# An antibody against a helical face of chorismate mutase

This site on chorismate mutase from Hyphomicrobiales mixes acidic and basic side chains with a small nonpolar patch. A binder must cover the greasy surface without stranding the charges around it. All structures and outcomes here are computed, so treat them as plausible but untested.

Target: MSAVDPALAAARVEIDAIDDRIVDHLVERVAVVRRVVGIKQAAGIPALLPDRVEEVVARVCDRACAKGIPPDLAEEVWRTIIAWTVRFEESQLDAKE

Starting antibody Fv: VH: EVQLLESGGGLVQPGGSLRLSCAASGFDLDQYSPMWVRQAPGKGLEWVSGIDMITRKPVYADSVKGRFTISRDNSKNTLYLQMNSLRAEDTAVYYCAYGLNYSGGKDYKVIWGQGTMVTVSS VL: DIQMTQSPSTLSASVGDRVTITCRASQSVGSSLAWYQQKPGKAPKLLIYKRSNLQSGVPSRFSGSGSGTEFTLTISSLQPDDFATYYCQQYYNPWTFGQGTKVEIK

In silico complex, binder last:
Amino acid sequence: MSAVDPALAAARVEIDAIDDRIVDHLVERVAVVRRVVGIKQAAGIPALLPDRVEEVVARVCDRACAKGIPPDLAEEVWRTIIAWTVRFEESQLDAKE
Amino acid sequence: EVQLLESGGGLVQPGGSLRLSCAASGFDLDQYSPMWVRQAPGKGLEWVSGIDMITRKPVYADSVKGRFTISRDNSKNTLYLQMNSLRAEDTAVYYCAYGLNYSGGKDYKVIWGQGTMVTVSS
Amino acid sequence: DIQMTQSPSTLSASVGDRVTITCRASQSVGSSLAWYQQKPGKAPKLLIYKRSNLQSGVPSRFSGSGSGTEFTLTISSLQPDDFATYYCQQYYNPWTFGQGTKVEIK
Repeated sequence: MSAVDPALAAARVEIDAIDDRIVDHLVERVAVVRRVVGIKQAAGIPALLPDRVEEVVARVCDRACAKGIPPDLAEEVWRTIIAWTVRFEESQLDAKE
Repeated sequence: EVQLLESGGGLVQPGGSLRLSCAASGFDLDQYSPMWVRQAPGKGLEWVSGIDMITRKPVYADSVKGRFTISRDNSKNTLYLQMNSLRAEDTAVYYCAYGLNYSGGKDYKVIWGQGTMVTVSS
Repeated sequence: DIQMTQSPSTLSASVGDRVTITCRASQSVGSSLAWYQQKPGKAPKLLIYKRSNLQSGVPSRFSGSGSGTEFTLTISSLQPDDFATYYCQQYYNPWTFGQGTKVEIK
């Protein structure tokens, strides 16, 4: 295999750096989710709140639109993040009263 | 009353196709994750496919990926499983199931159908 | 897929015996684990959800314990109605079942 196109290689370095920052923010988000589990446990709130799911999706789609990126990208990403989050919260919540 | 009515099973040759149906009534379908689970004769339970209620996307077991398609018709409250390129190992009782599994366990429920038999044989 | 491994595959026991069935997950499922009982020709019956919570109408001789990757179903004093096949099932992502444990009359 000959050398990779230098422009493509440079773009991949930029994407890798951006992806590192995205993971850093996911770390922060998961830390908040762990605290939310404690709050939901204490208050008897279920992991899945359908109205809140749609509120979050709407918020990120509106922000994506305002920033000039496709809202459907934001929706696909955040629905995946939320699905993971709800599975995680469900797995950590105790059904015991 | 809570009801799941499965249909569409039967005898089919290898390489053939069948479509299973599961008509649901008597509960709030929007709160449940629809699924298909199968059980080969004398064998254990195997989850086949479901629809993720948050991503709204179908999910498949590796054993059926590319051959089976789950879908639903919300106007009829009916869940479908289109099974293509059937093999002898797909012979099983197919159960329709609806799981309420994101409630923090407070209202955990799984509703099962009675099953429909699919036999893949020459 | 998350693999669920049950042991034993078959268990012979007498009425009154304490029965223990073990289930191991290939990765953590937290508390998102259920136990089912199944008799021939019937759909599975939910016994335990959230690793340790009894489903309504299930006798108190059934109990569940464990977390993460290792789980146990215990029947404290086996009754004639308890001769059946038992399955563990994770519902963390998406659903997978153990291969089953058949509990037979000794």

HC and LC mark the binder's heavy and light chains, each numbered sequentially, and unprefixed residues belong to the target. Each round modifies the running best, initially the starting design.

## The loops around R87, E90 and S91

Round 1 makes LC S32D + LC N93R. LC S32, in CDR-L1, rests on S91, and LC N93, in CDR-L3, rests on R87. The predicted effect on affinity is strongly detrimental. No reliable pose emerges. Acid near E90 and arginine near R87 could each cause repulsion, but their effects cannot be separated.

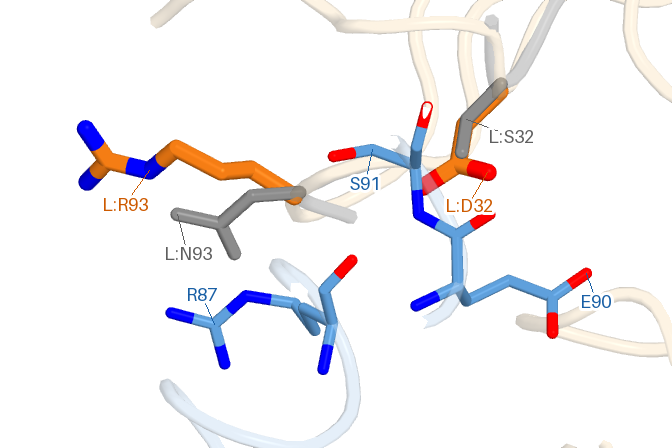
LC S32D + LC N93R on the earlier pose near R87, E90 and S91, with old side chains gray, new ones orange and target residues blue. Only one of the repeated predictions is pictured each time, with dashes for its possible hydrogen bonds; the discussion ignores those that don't recur across predictions.

Round 2 makes HC N101K + HC G105L in CDR-H3, where the asparagine grazes E90 and the glycine grazes E90 and A95. In summary, the model predicts a setback. The lysine skims L48 and the leucine meets P46, while HC Y102 leaves R87 and HC S103 loses its backbone hydrogen bond to E90. The pair probably distorts the loop.

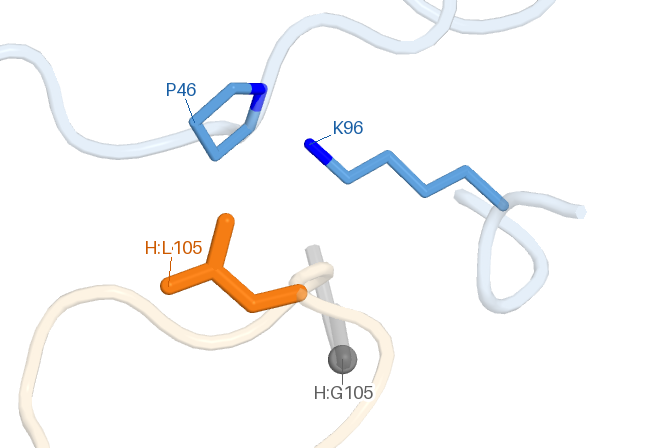
HC G105L near P46 and K96, with the old binder on the new pose.

Round 3 tries LC S32M, replacing only the serine against S91. The binder is expected to perform like the running best. Methionine reaches E90 as well as S91, so a flexible side chain seems to fit without adding much. The serine stays.

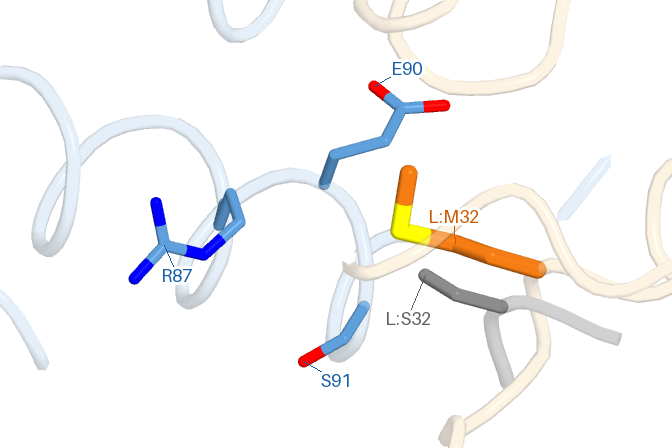
LC S32M beside R87, E90 and S91.

Round 4 tries LC K50H in CDR-L2. The lysine forms a salt bridge with E90 and hydrogen bonds to the E90 and L93 backbone. No real effect on affinity is expected. Histidine lies against E90 and keeps the L93 bond, while LC S31 loses its side-chain bonds to the S91 and L93 backbone. The salt bridge appears dispensable, though the lysine is retained.

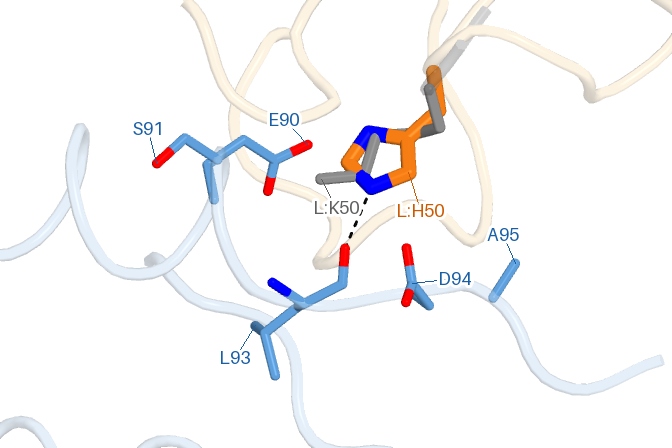
LC K50H near E90, S91, L93, D94 and A95.

## The nonpolar patch and its rim

Round 5 makes HC I54Y + HC Y102D. HC I54, in CDR-H2, nestles among L48, I82, A83 and V86, with its backbone bonded to R79. HC Y102, in CDR-H3, covers L48, V86, R87 and E90 and pairs backbones with L48. This amounts to a large predicted setback. The new tyrosine holds only A83 and V86, and the aspartate faces E90's like charge. HC D52 gains a salt bridge with R87, but HC R56 loses its own with E54. Poorer packing and repulsion probably contribute.

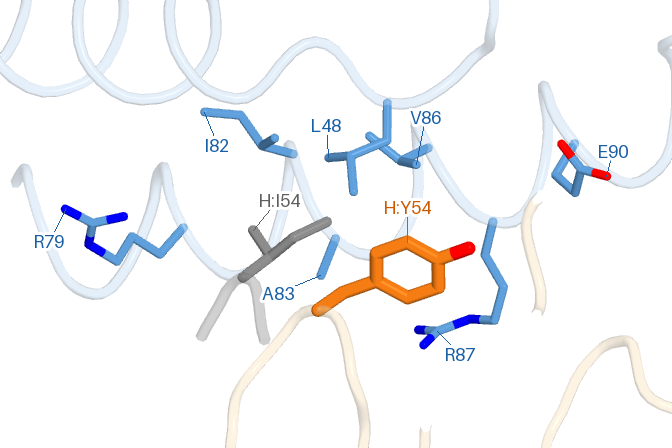
HC I54Y among L48, R79, I82, A83 and V86.

Round 6 makes HC S103D + LC K50P. The CDR-H3 serine bonds to E90 through its backbone, and the lysine grips E90 and L93. The modelled binder falls far below the running best. Its placement is uncertain. Aspartate may repel E90, or proline may bend CDR-L2.

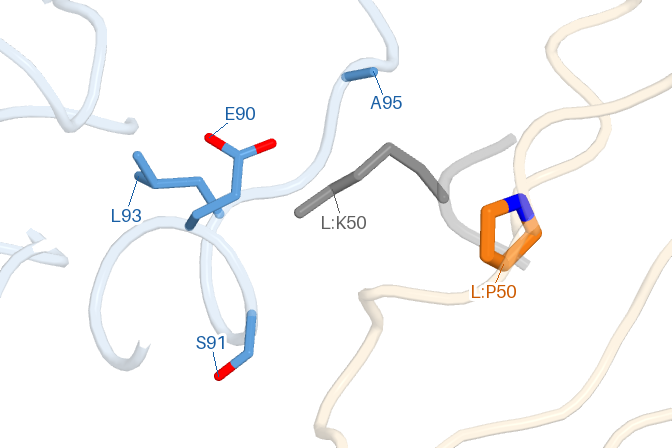
LC K50P on the earlier pose near E90, S91 and L93.

Round 7 makes HC R56Y + LC Y92N. The CDR-H2 arginine pairs with E54 and leans on R79 despite their like charges, while the CDR-L3 tyrosine covers R87 and S91. The expected effect on affinity is detrimental. Both replacements only brush those partners. A new HC D52 salt bridge with R87 and HC T55 packing against R79 apparently fail to compensate.

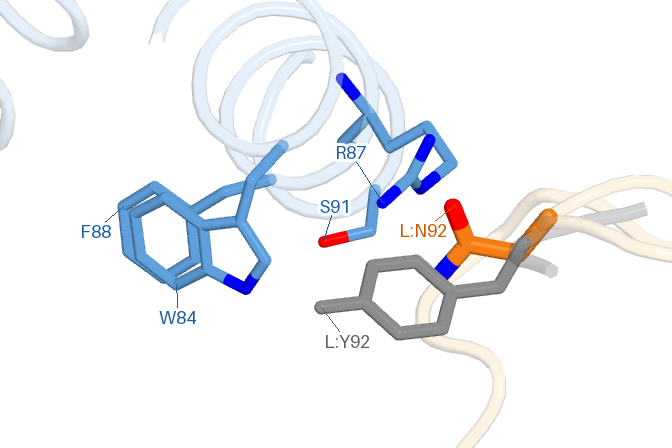
LC Y92N near W84, R87, F88 and S91.

Round 8 tests HC I54F, changing only the isoleucine in the nonpolar patch. The prediction is a major setback. Phenylalanine touches L48, V53, A83 and V86 but gives up I82 and the R79 bond. HC R56 also parts from E54, and HC Y102 from E90. Since both residues are hydrophobic, shape is the likely issue: a flat ring cannot sit as the compact, branched side chain does.

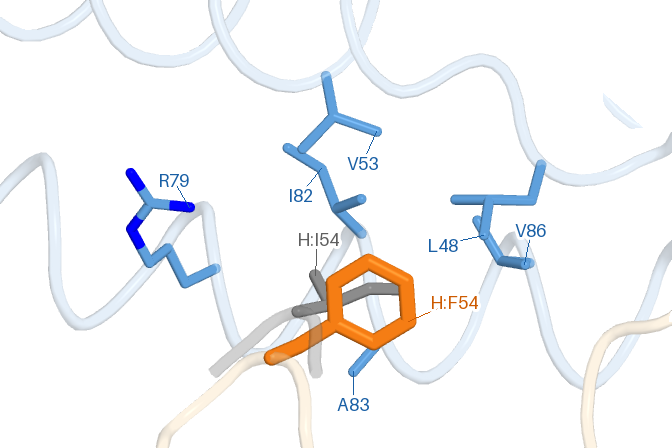
HC I54F among L48, V53, R79, I82, A83 and V86.

Round 9 makes HC K106G + LC S32Y. The CDR-H3 lysine bonds to the G44 backbone, and the serine contacts S91. The binder is predicted to underperform the running best badly. No dependable pose results. A rigid ring may crowd a space that accepts methionine, or the lysine's bond may matter.

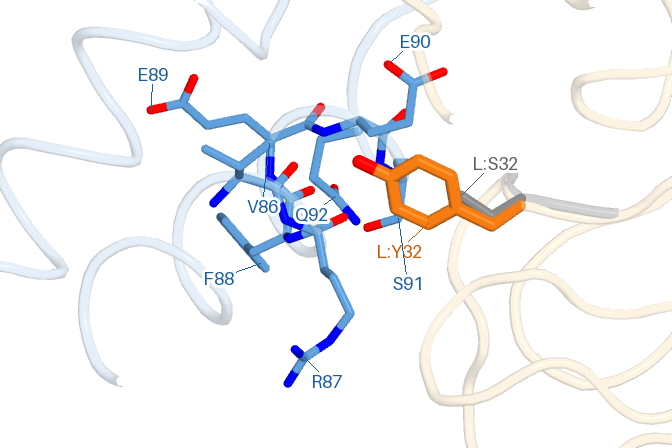
LC S32Y on the earlier pose near R87, E90 and S91.

Round 10 makes HC I54W + LC N93W, replacing the isoleucine in the patch and the asparagine against R87. The computed effect on affinity is severely detrimental. The model cannot place the binder with confidence. Crowding would agree with round 8, though either tryptophan could be responsible.

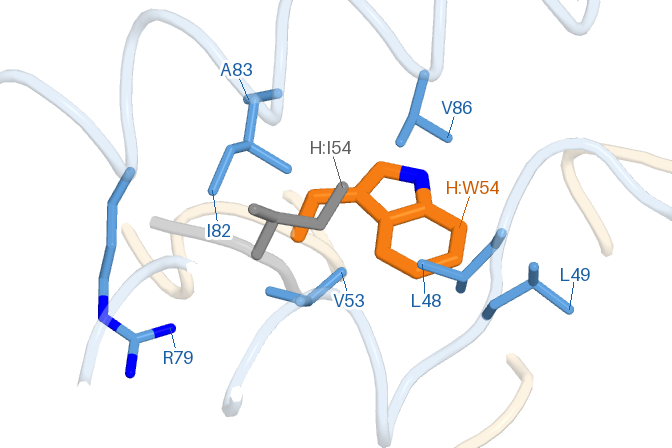
HC I54W on the earlier pose near L48, I82, A83 and V86.

## CDR-L1, CDR-L3 and the heavy-chain loops opposite

Round 11 makes LC V29G + LC G30V in CDR-L1. Both original residues skim S91, and the glycine also skims Q92. Overall, a large setback is predicted. There is no trustworthy pose, and such faint contacts explain little. The swap may upset the loop's shape.

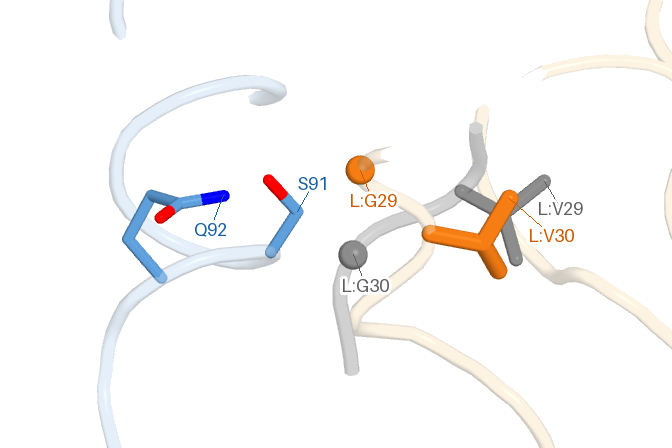
LC V29G + LC G30V on the earlier pose near S91 and Q92.

Round 12 makes HC I54Y + HC R56K, changing the isoleucine in the patch and the arginine paired with E54. The modelled binder does far worse than the running best. Its pose is unresolved. Lysine keeps the charge, so suspicion falls on the ring, although this pair cannot establish that.

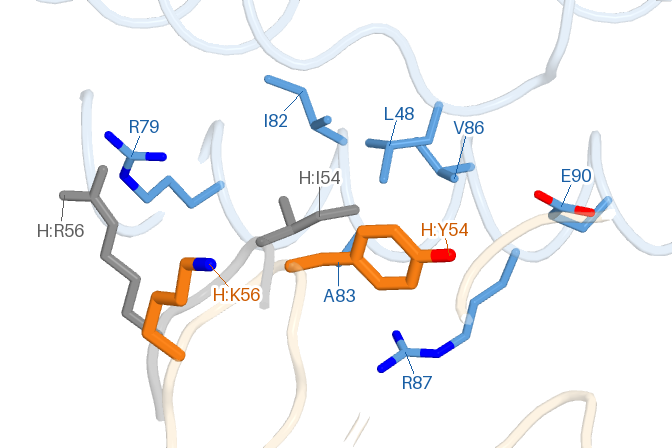
HC I54Y + HC R56K near L48, R79, I82, A83 and V86.

Round 13 tests LC Y92R, replacing the ring over R87 and S91. The predicted effect on affinity is detrimental. The pose shifts, with the arginine pairing with D94, HC K57 pairing with E76, and HC S103 engaging E90 more closely. Backbone bonds break from HC Y102 to L48, HC G104 to E90, and LC S31 to S91. As round 7 also suggests, the ring's packing seems hard to replace.

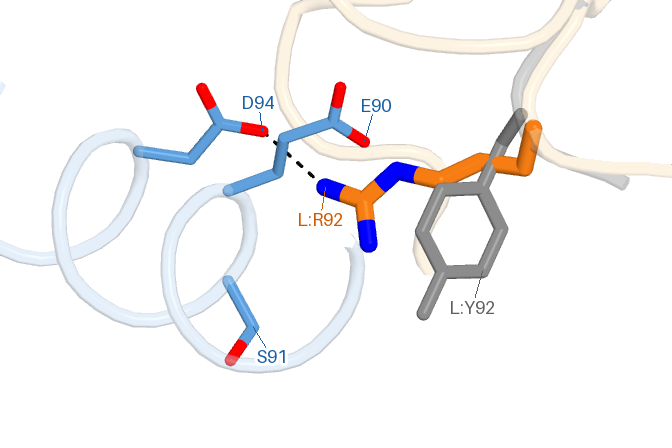
LC Y92R near E90, S91 and D94, with the old binder on the new pose.

Round 14 makes HC I54N + LC Y49V. The isoleucine fills the patch, whereas the framework tyrosine has no lasting target contact. The forecast is a severe setback. No convincing pose appears. Polar asparagine probably suits the patch poorly, though the framework substitution could also interfere.

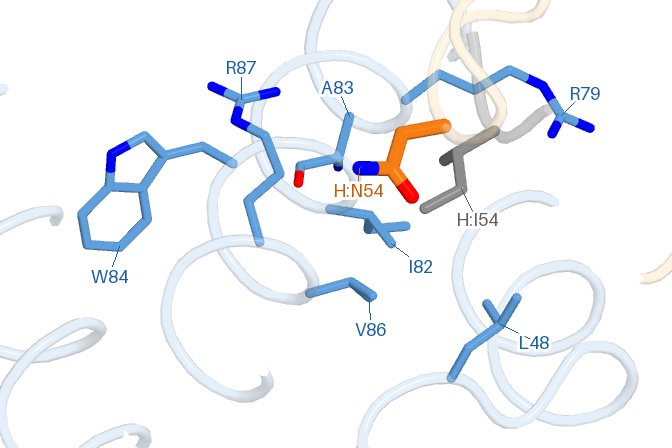
HC I54N on the earlier pose near L48, I82, A83 and V86.

Round 15 tests LC G30N, at the CDR-L1 glycine that skims S91 and Q92. The binder is predicted to outperform the running best, and replaces it. Asparagine only brushes E90, S91 and D94, but the pose shifts. HC Q31 now rests on P50 and hydrogen-bonds to D51, and HC K57 pairs with E76. The backbone bonds lost in round 13 break here too. The gain likely reflects the whole rearrangement, since the local contacts hardly explain it.

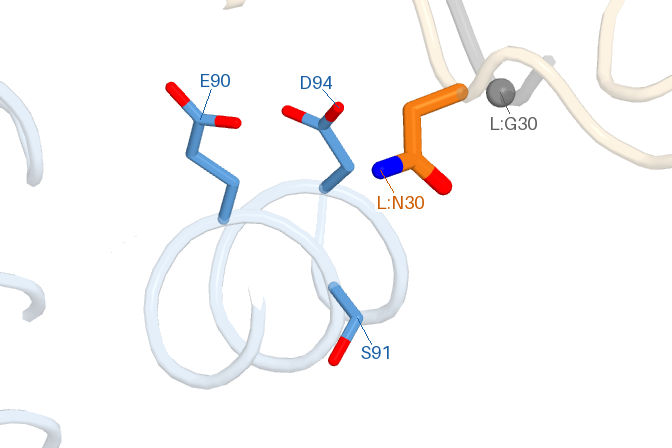
LC G30N near E90, S91 and D94, with the old binder on the new pose.

Round 16 tests LC N30L, replacing that asparagine beside E90, S91 and D94. The expected effect on affinity is strongly detrimental. Leucine settles against S91, but HC Q31 loses its bond to D51, HC N101 its backbone bond to R87, and HC S103 its packing on E90. This acidic edge seems to prefer a polar neighbor, so asparagine stays.

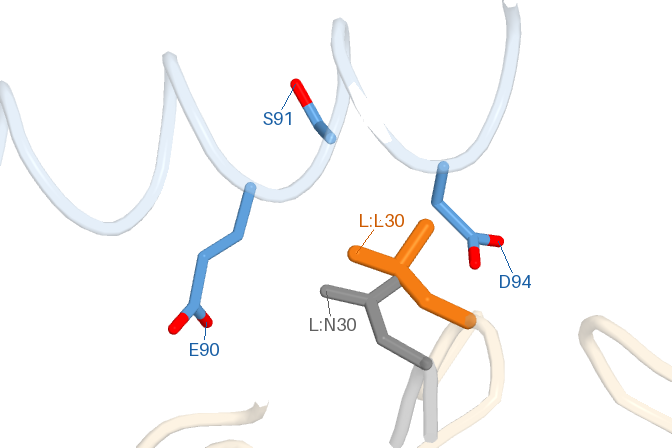
LC N30L beside E90, S91 and D94.

Round 17 makes HC Q31K + HC S103G. The CDR-H1 glutamine touches P50 and bonds to D51, while the serine lies against E90 and bonds to it through its backbone. In summary, this is a predicted improvement, and both substitutions are kept. Lysine holds P50 and forms a salt bridge with D51, and glycine preserves the E90 bond. HC G104 now pairs backbones with A47 and L48, and HC Y102 reaches A83. Charge matching and loop flexibility may both help, but neither is tested alone.

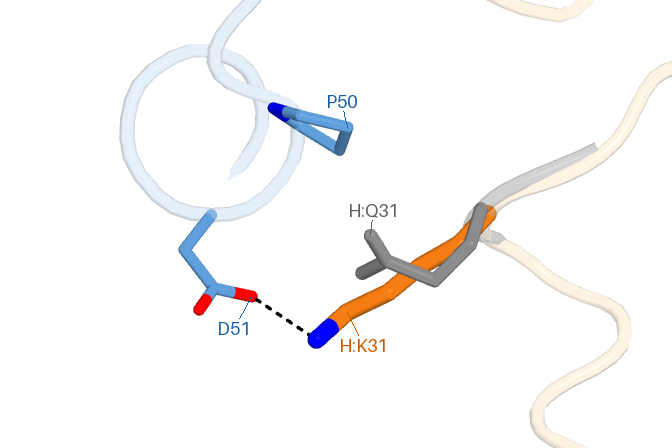
HC Q31K beside P50 and D51.

## The whole interface

The best design carries LC G30N + HC Q31K + HC S103G. It is predicted to be far better than the start, with a confidently modelled interface.

Final design: VH: EVQLLESGGGLVQPGGSLRLSCAASGFDLDKYSPMWVRQAPGKGLEWVSGIDMITRKPVYADSVKGRFTISRDNSKNTLYLQMNSLRAEDTAVYYCAYGLNYGGGKDYKVIWGQGTMVTVSS VL: DIQMTQSPSTLSASVGDRVTITCRASQSVNSSLAWYQQKPGKAPKLLIYKRSNLQSGVPSRFSGSGSGTEFTLTISSLQPDDFATYYCQQYYNPWTFGQGTKVEIK

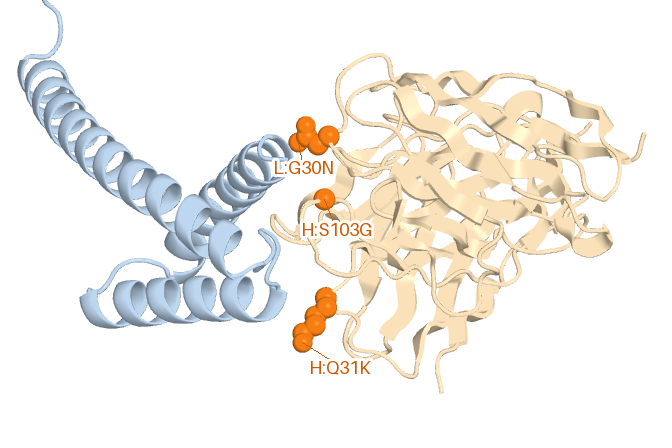
The final complex, with the target pale blue, the binder pale orange and changed side chains as orange spheres.

The predictions favor compact, branched isoleucine at HC 54 against I82, A83 and V86, with HC M53 on L48. They favor tyrosines at HC 102 and LC 92 around R87, and glycines at HC 103 and HC 104 presenting backbone to E90, A47 and L48. Around this core, positive side chains meet the target's acids: HC K31 with D51, HC R56 with E54, HC K57 with E76, and LC R51 with E97. Small polar residues suit the light chain's edge, with LC N30 and LC S31 at D94, LC S32 at E90, and LC N93 at R87.

The predictions argue against phenylalanine at HC 54, leucine at LC 30 and arginine at LC 92. On weaker evidence from paired substitutions, they also discourage other rings or a polar residue at HC 54, and new acids near E90.